Side-chain swaps in a minibinder against a bacterial ferredoxin

The target is the ferredoxin component of carbazole 1,9a-dioxygenase from Sphingomonadales: MTRHRLATLDDVPETGSKAFDVDGRSVLVCRSSAGVFAIENMCSHAYALLEGGKVKGPYIFCPLHGIRFNMRDGTPNGTLTKKPIAVYETELIGDEIYADIPND

The starting design is a 76-residue minibinder: LSGLSKKVRDLIAELKKKEPDFINTFLAENEKEINAGEGTVDQLAALILDFAAVTRFMEDTGKEIKEEDLKAYEAQ

Predicted starting complex, target first:
Amino acid sequence: MTRHRLATLDDVPETGSKAFDVDGRSVLVCRSSAGVFAIENMCSHAYALLEGGKVKGPYIFCPLHGIRFNMRDGTPNGTLTKKPIAVYETELIGDEIYADIPND
Amino acid sequence: LSGLSKKVRDLIAELKKKEPDFINTFLAENEKEINAGEGTVDQLAALILDFAAVTRFMEDTGKEIKEEDLKAYEAQ
């Protein structure tokens, strides 16, 4: 794990997401009423990008099939997939968003 | 959308007013499977019901969503 400074709050829509490249890994930073999250930018069912999916509270909905992922633990709802997505530990220091990203 | 119940079709029509970009993308990606009545159609219907429940819960309450709250809300 390496801690990366990903963005400031202003870089990410207040209710929405933005993807960042971290050493070839696409990391999706999400903001909502539930806080700031950093997750894998790929749905585990069809491997679609999650960027642009609806963010509602602690959840993001895959834009392809509408699978709801819990951004706190990466778990999907429904039966199309049972495979979680990666969730990265985040810290907000001032307005700076940090996340712990695997080295490989 | 003949593979979907009237309840689900009515929800899609209502959701198009609130979340047009999400619903239009969902339909574009899934319409063939739904109209053919393929084996995933019930799973897709369940996901739309889930999206509708989460959307309505947040509109009605403004509160943080928990799984037990969603299940109780869907029963309405």
């Amino acid at each position: 794990m390496t801690r990366h400074r990903l963005a400031t709050l202003d870089d990410v829509p207040e209710t929405g997401s933005k993807a960042f490249d971290v050493d070839g890994r696409s990391v999706l930073v999400c903001r909502s009423s539930a806080g700031v999250f950093a997750i894998e930018n790929m749905c585990s069912h069809a491997y679609a990008l999650l960027e642009g999916g609806k963010v509602k509270g602690p959840y993001i909905f895959c834009p392809l099939h509408g699978i709801r992922f819990n951004m706190r633990d990466g778990t999907p709802n429904g039966t199309l997939t049972k495979k979680p997505i990666a969730v990265y530990e985040t810290e907000l220091i001032g307005d700076e968003i940090y996340a712990d990203i695997p080295n490989d | 959308l003949s593979g979907l119940s009237k309840k689900v079709r009515d929800l899609i029509a209502e959701l198009k007013k609130k979340e047009p970009d999400f619903i239009n993308t969902f339909l574009a990606e899934n319409e063939k499977e739904i109209n053919a009545g393929e084996g995933t159609v019930d799973q897709l219907a369940a996901l739309i019901l889930d999206f509708a429940a989460v959307t309505r819960f947040m509109e009605d309450t403004g509160k943080e969503i928990k799984e037990e709250d969603l299940k109780a809300y869907e029963a309405q």

The site spans target strands carrying the basic K54, K56 and R68 and the aromatic Y59 and F61, along with loops carrying H45, H65, N77, T79 and L80. All structures here are modeled, so every effect on binding is a prediction rather than a measurement. Each mutant makes one swap in the binder and is compared with the baseline, the best design up to that point.

What does L15->A do in helix 1, where the leucine has no steady contact with the target?

Result: Computed binding goes down. Alanine makes no steady contact either, but contacts shift elsewhere, and binder N30 loses its hydrogen bond to target H65. The leucine may support the fold behind the interface.

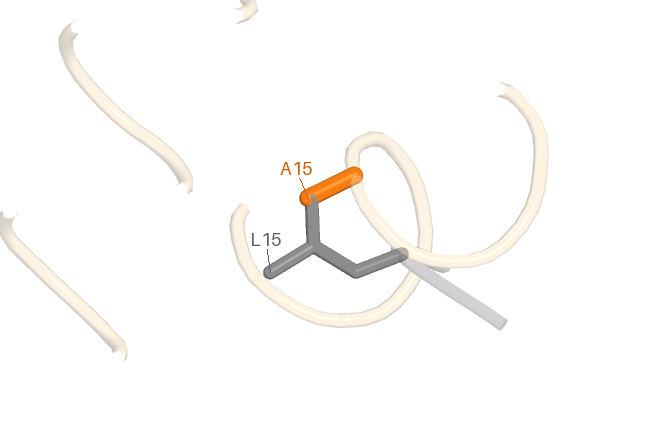
L15->A, with the old side chain gray and the new one orange; target residues, blue in close-ups, are too distant to appear here. Dashes in these pictures mark polar contacts in a single prediction; the text counts only contacts that most of the models share.

How does L70->I fare in helix 4, where the leucine only grazes target Y59 and R68?

Result: The mutant scores far above the start and becomes the baseline. Isoleucine packs against both residues, probably because branching nearer the backbone puts its bulk within their reach.

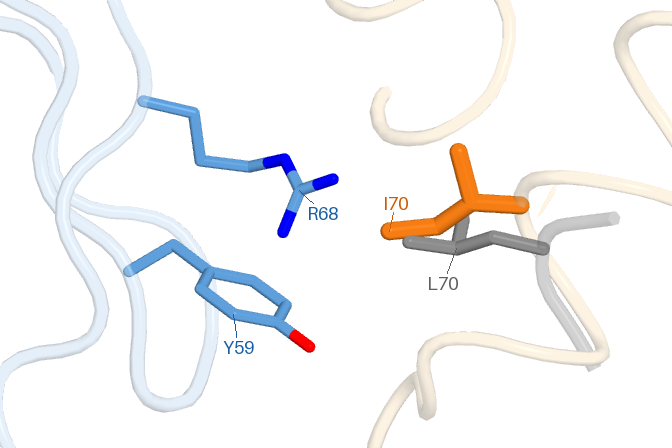
L70->I beside target Y59 and R68.

Binder V54, in helix 3, rests against target K56 and F61. What happens with V54->Y?

Result: The swap is expected to hurt badly. Tyrosine lies against target Y59, F61 and R68, while binder I65 loses Y59 and binder E67 loses its salt bridge to R68. The large ring seems to crowd out its neighbors.

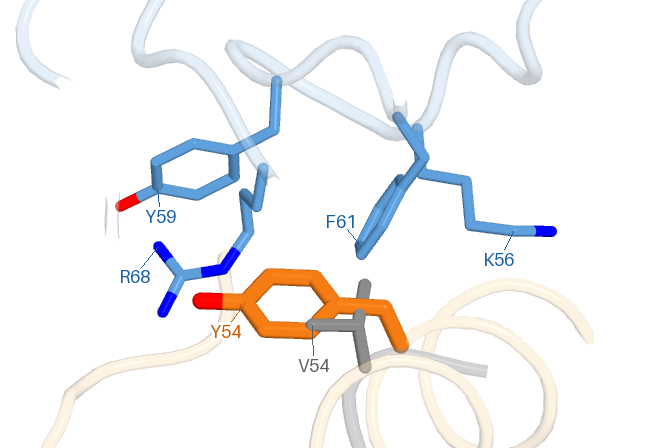
V54->Y with target K56, Y59, F61 and R68.

Also in helix 3, D50 packs against target R68, forms a salt bridge with it and hydrogen-bonds to N77. What about D50->Y?

Result: It is predicted to be strongly deleterious. The mutant cannot be placed reliably on the target, so its contacts are unknown. Losing the charge that pairs with R68 is a plausible cause.

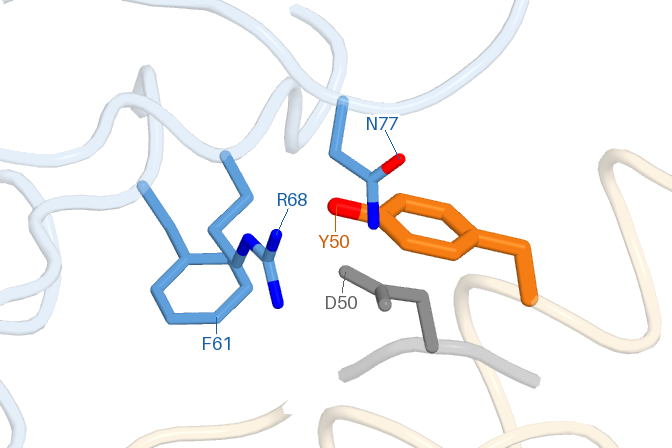
D50->Y with target F61, R68 and N77.

What does M58->F do in helix 3, where the methionine leans on target K56?

Result: Computed binding goes down sharply. Phenylalanine touches both K56 and G57 of the target, so the contacts alone do not explain the drop. A rigid ring may fit less well than a flexible chain.

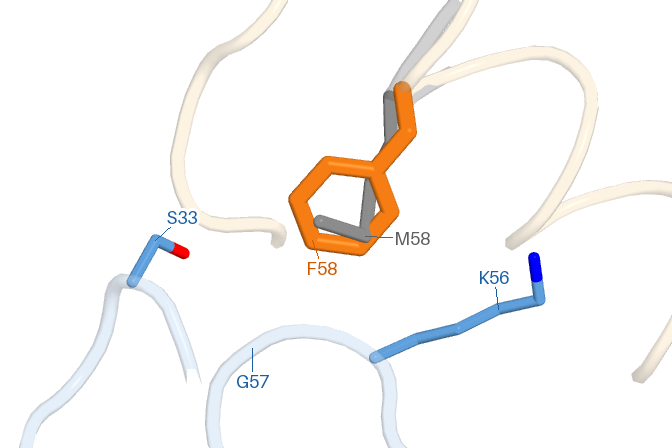
M58->F near target S33, K56 and G57.

In helix 2, F22 lies against target K54 and G66. How does F22->I compare?

Result: It scores far below the baseline. Isoleucine keeps K54 and trades G66 for target F61 and P63. A branched side chain may be a poor substitute for the flat ring on this surface.

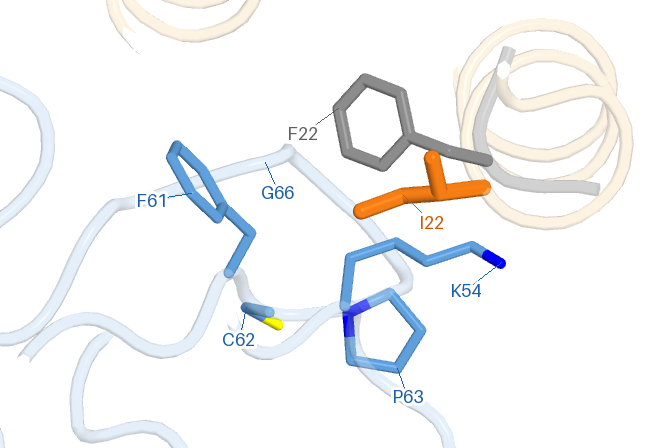
F22->I among target K54, F61, P63 and G66.

The binder's loop residue I65 packs against target Y59. What follows from I65->M?

Result: The swap is predicted to be harmful, although methionine keeps Y59 and also reaches target K56. The stiffer isoleucine may hold the loop in shape better.

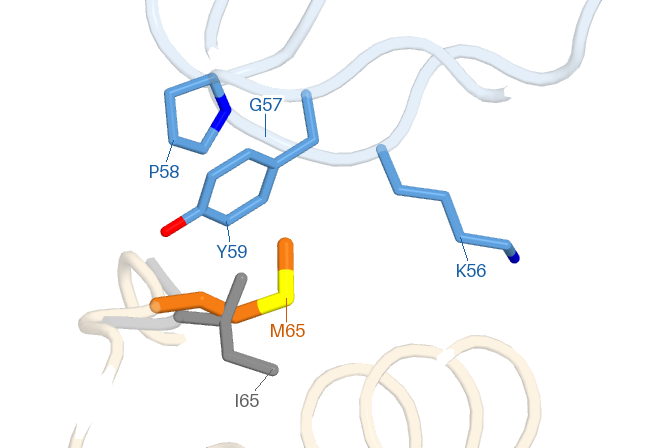
I65->M with target K56, G57, P58 and Y59.

Binder I70 now sits against target Y59 and R68. What does I70->F do?

Result: Computed binding goes far down. The ring only brushes those residues, and binder E67 loses its bonds to both. Phenylalanine is probably too bulky to let helix 4 settle.

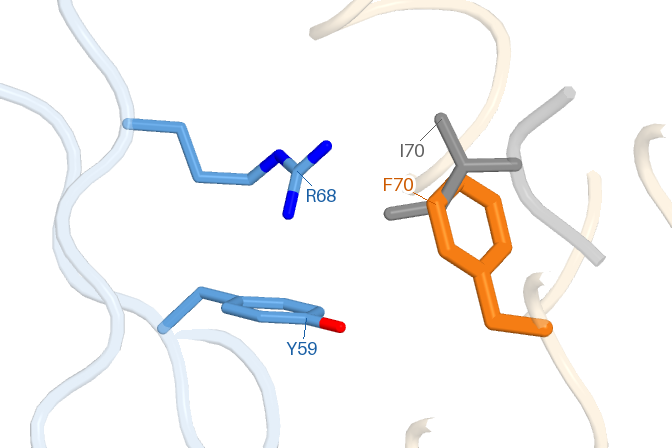
I70->F near target Y59 and R68, with the old binder overlaid on the new pose.

What if M58->S shortens the side chain that rests on target K56?

Result: This is expected to hurt. Serine has no lasting target contact and is presumably too short to reach the lysine.

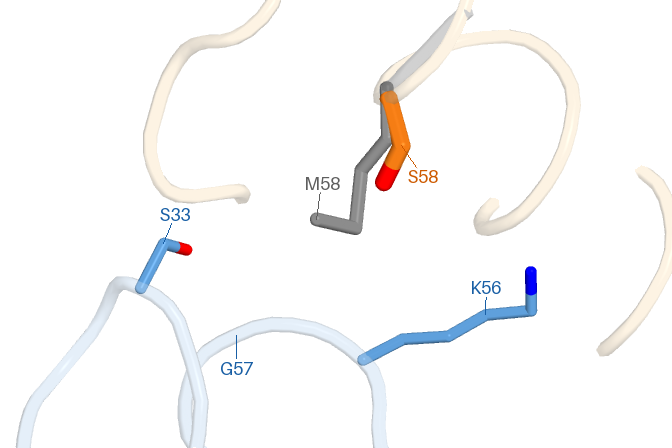
M58->S near target S33, K56 and G57.

How does D50->E fare, lengthening the acid that bonds to target R68 and N77?

Result: The mutant scores below the baseline. Glutamate keeps both bonds, but its packing moves from R68 to N77, and binder Q43 loses its hydrogen bond to target T79. Length appears to matter as well as charge.

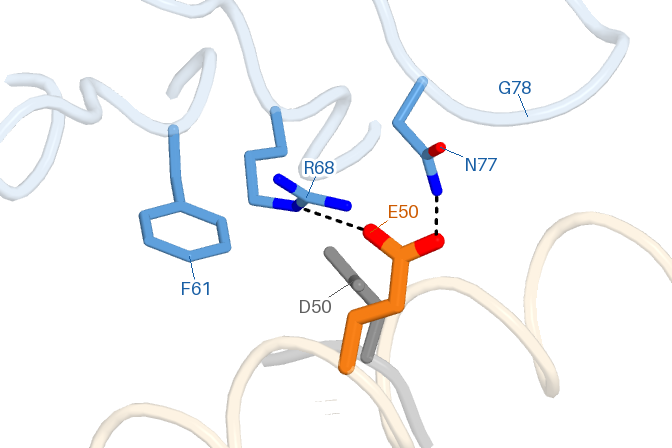
D50->E with target F61, R68, N77 and G78.

E33, in helix 2, has no stable contact with the target. What comes of E33->L?

Result: The swap is predicted to be beneficial and joins I70 in the baseline. Leucine packs against target H45, H65 and L80, likely covering a patch that suits a nonpolar side chain better than a charged one.

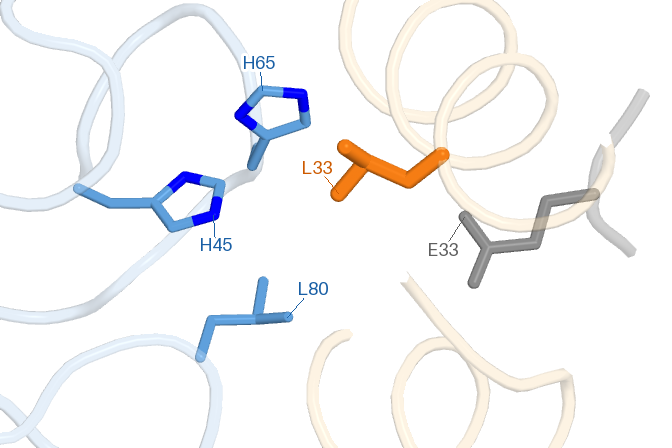
E33->L near target H45, H65 and L80, with the old binder overlaid on the new pose.

In helix 3, F51 spans target K54, K56 and F61. What does F51->I do?

Result: Computed binding goes down. Isoleucine keeps K56 and F61 but misses K54, which also loses its salt bridge with binder E19. The broader ring may help hold that lysine in place.

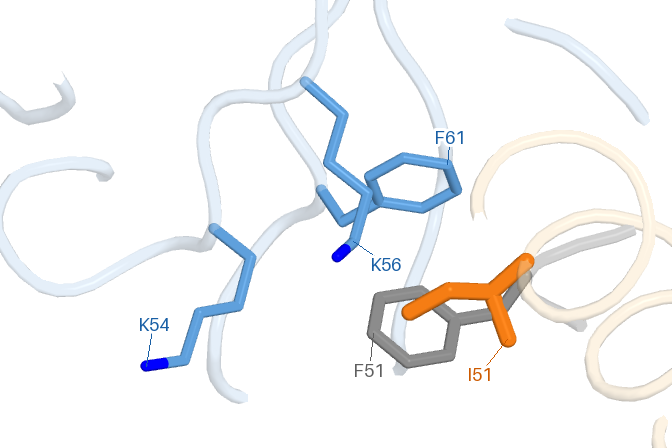
F51->I with target K54, K56 and F61.

What happens when D50->K reverses the charge of the residue bonded to target R68 and N77?

Result: The mutant scores far below the baseline, and its modeled placement is too uncertain to read contacts from. Repulsion from R68 is a reasonable guess, consistent with glutamate being the least damaging replacement here.

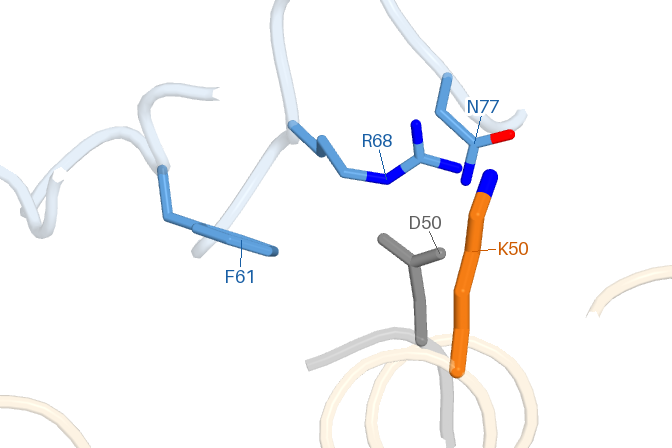
D50->K near target F61, R68 and N77, with the mutant overlaid on the earlier design's pose.

Q43, in helix 3, hydrogen-bonds to target T79. How does Q43->E compare?

Result: It is predicted to be neutral, and the baseline keeps glutamine. The similarly shaped glutamate also bonds to T79, apparently gaining nothing from its charge.

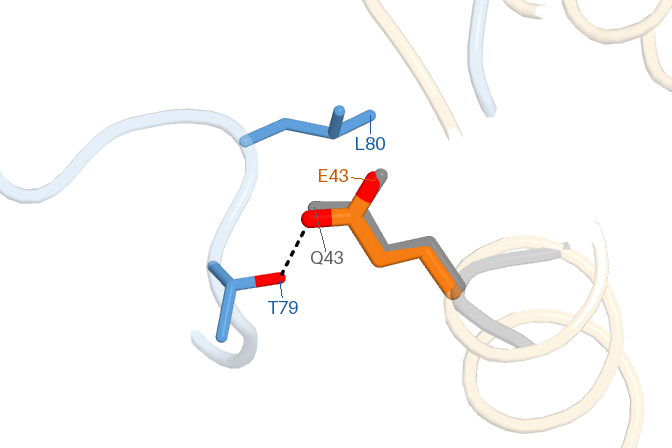
Q43->E beside target T79 and L80.

What does I65->F do in the loop, where the isoleucine touches target Y59?

Result: The swap is expected to hurt, even though phenylalanine contacts target G57, P58 and Y59. As with methionine, wider contact brings no benefit, suggesting that the loop prefers a compact, branched residue.

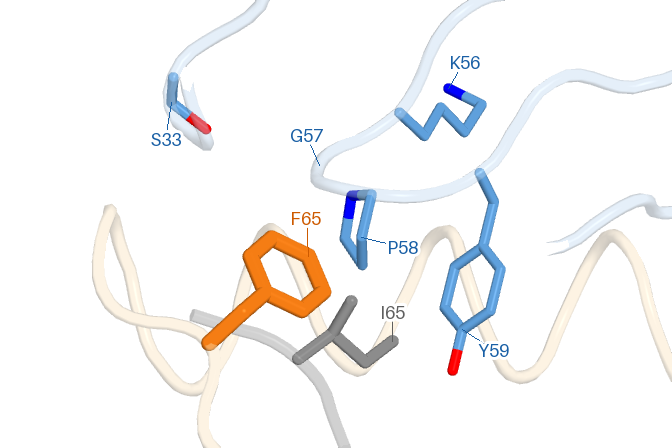
I65->F with target K56, G57, P58 and Y59.

In helix 2, N30 rests on target H65 and hydrogen-bonds to its backbone. What about N30->F?

Result: Computed binding stays about level, and the swap is not kept. Phenylalanine packs against target H65 and L80, which may offset the lost hydrogen bond.

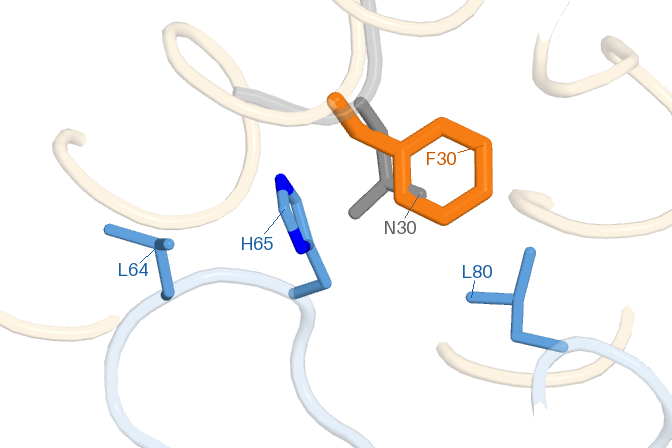
N30->F near target L64, H65 and L80.

F26, also in helix 2, lies over target G66. How does F26->M fare?

Result: It is predicted to be helpful, and this mutant becomes the baseline. Methionine touches the same G66, so the contacts leave the gain unexplained. A flexible chain may follow the exposed glycine backbone more closely.

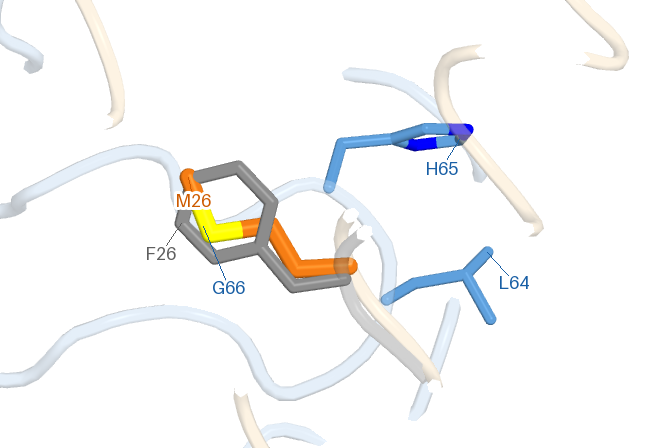
F26->M with target L64, H65 and G66.

In helix 4, E67 hydrogen-bonds to target Y59 and forms a salt bridge with R68. What does E67->D do?

Result: It scores below the baseline. Aspartate keeps the bond to Y59 but loses the salt bridge, probably because it is one carbon shorter.

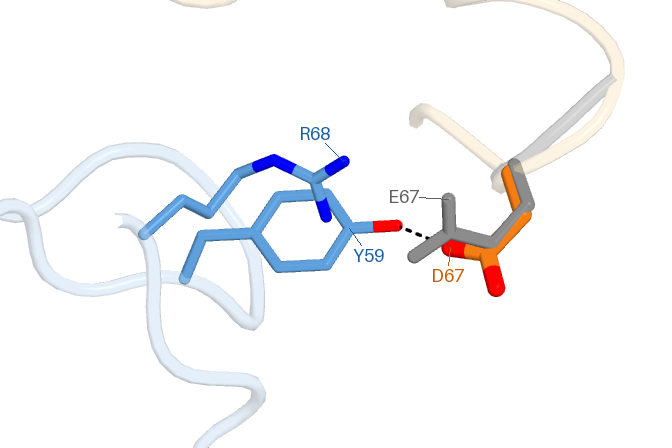
E67->D beside target Y59 and R68.

The best design of the series carries L70->I, E33->L and F26->M, and scores far above the start, with a confidently predicted interface: LSGLSKKVRDLIAELKKKEPDFINTMLAENEKLINAGEGTVDQLAALILDFAAVTRFMEDTGKEIKEEDIKAYEAQ

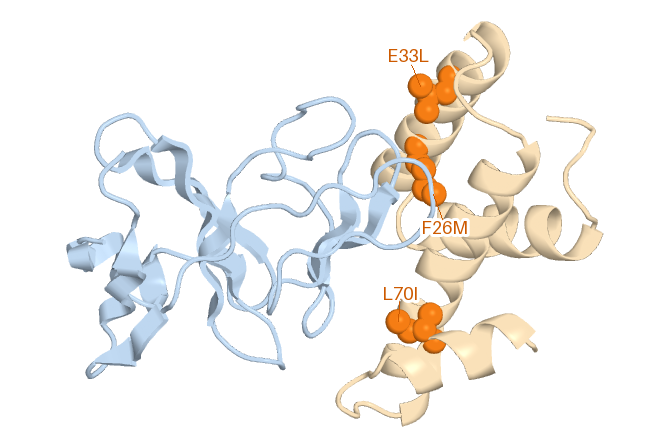
The final complex, with the target pale blue, the binder pale orange and side chains that differ from the start as orange spheres.

What does this target want from a binder? The predictions favor closely fitted nonpolar packing flanked by acids. On the binder, that means aromatic F22 and F51 against target K54 and F61, and small V54 and flexible M58 against target K56. Isoleucines at binder positions 65 and 70 suit target Y59, leucine at 33 covers target H45, H65 and L80, and methionine at 26 suits target G66. Target R68 is best met by acids of particular lengths, aspartate at binder position 50 and glutamate at 67.

Binder positions 30 and 43 tolerate the swaps tried. The predictions argue against losing the acid at 50, placing aromatic rings at 54, 58, 65 or 70, and trimming the side chains at 22, 51, 58 or 67. They also favor keeping binder L15, although it makes no steady contact with the target.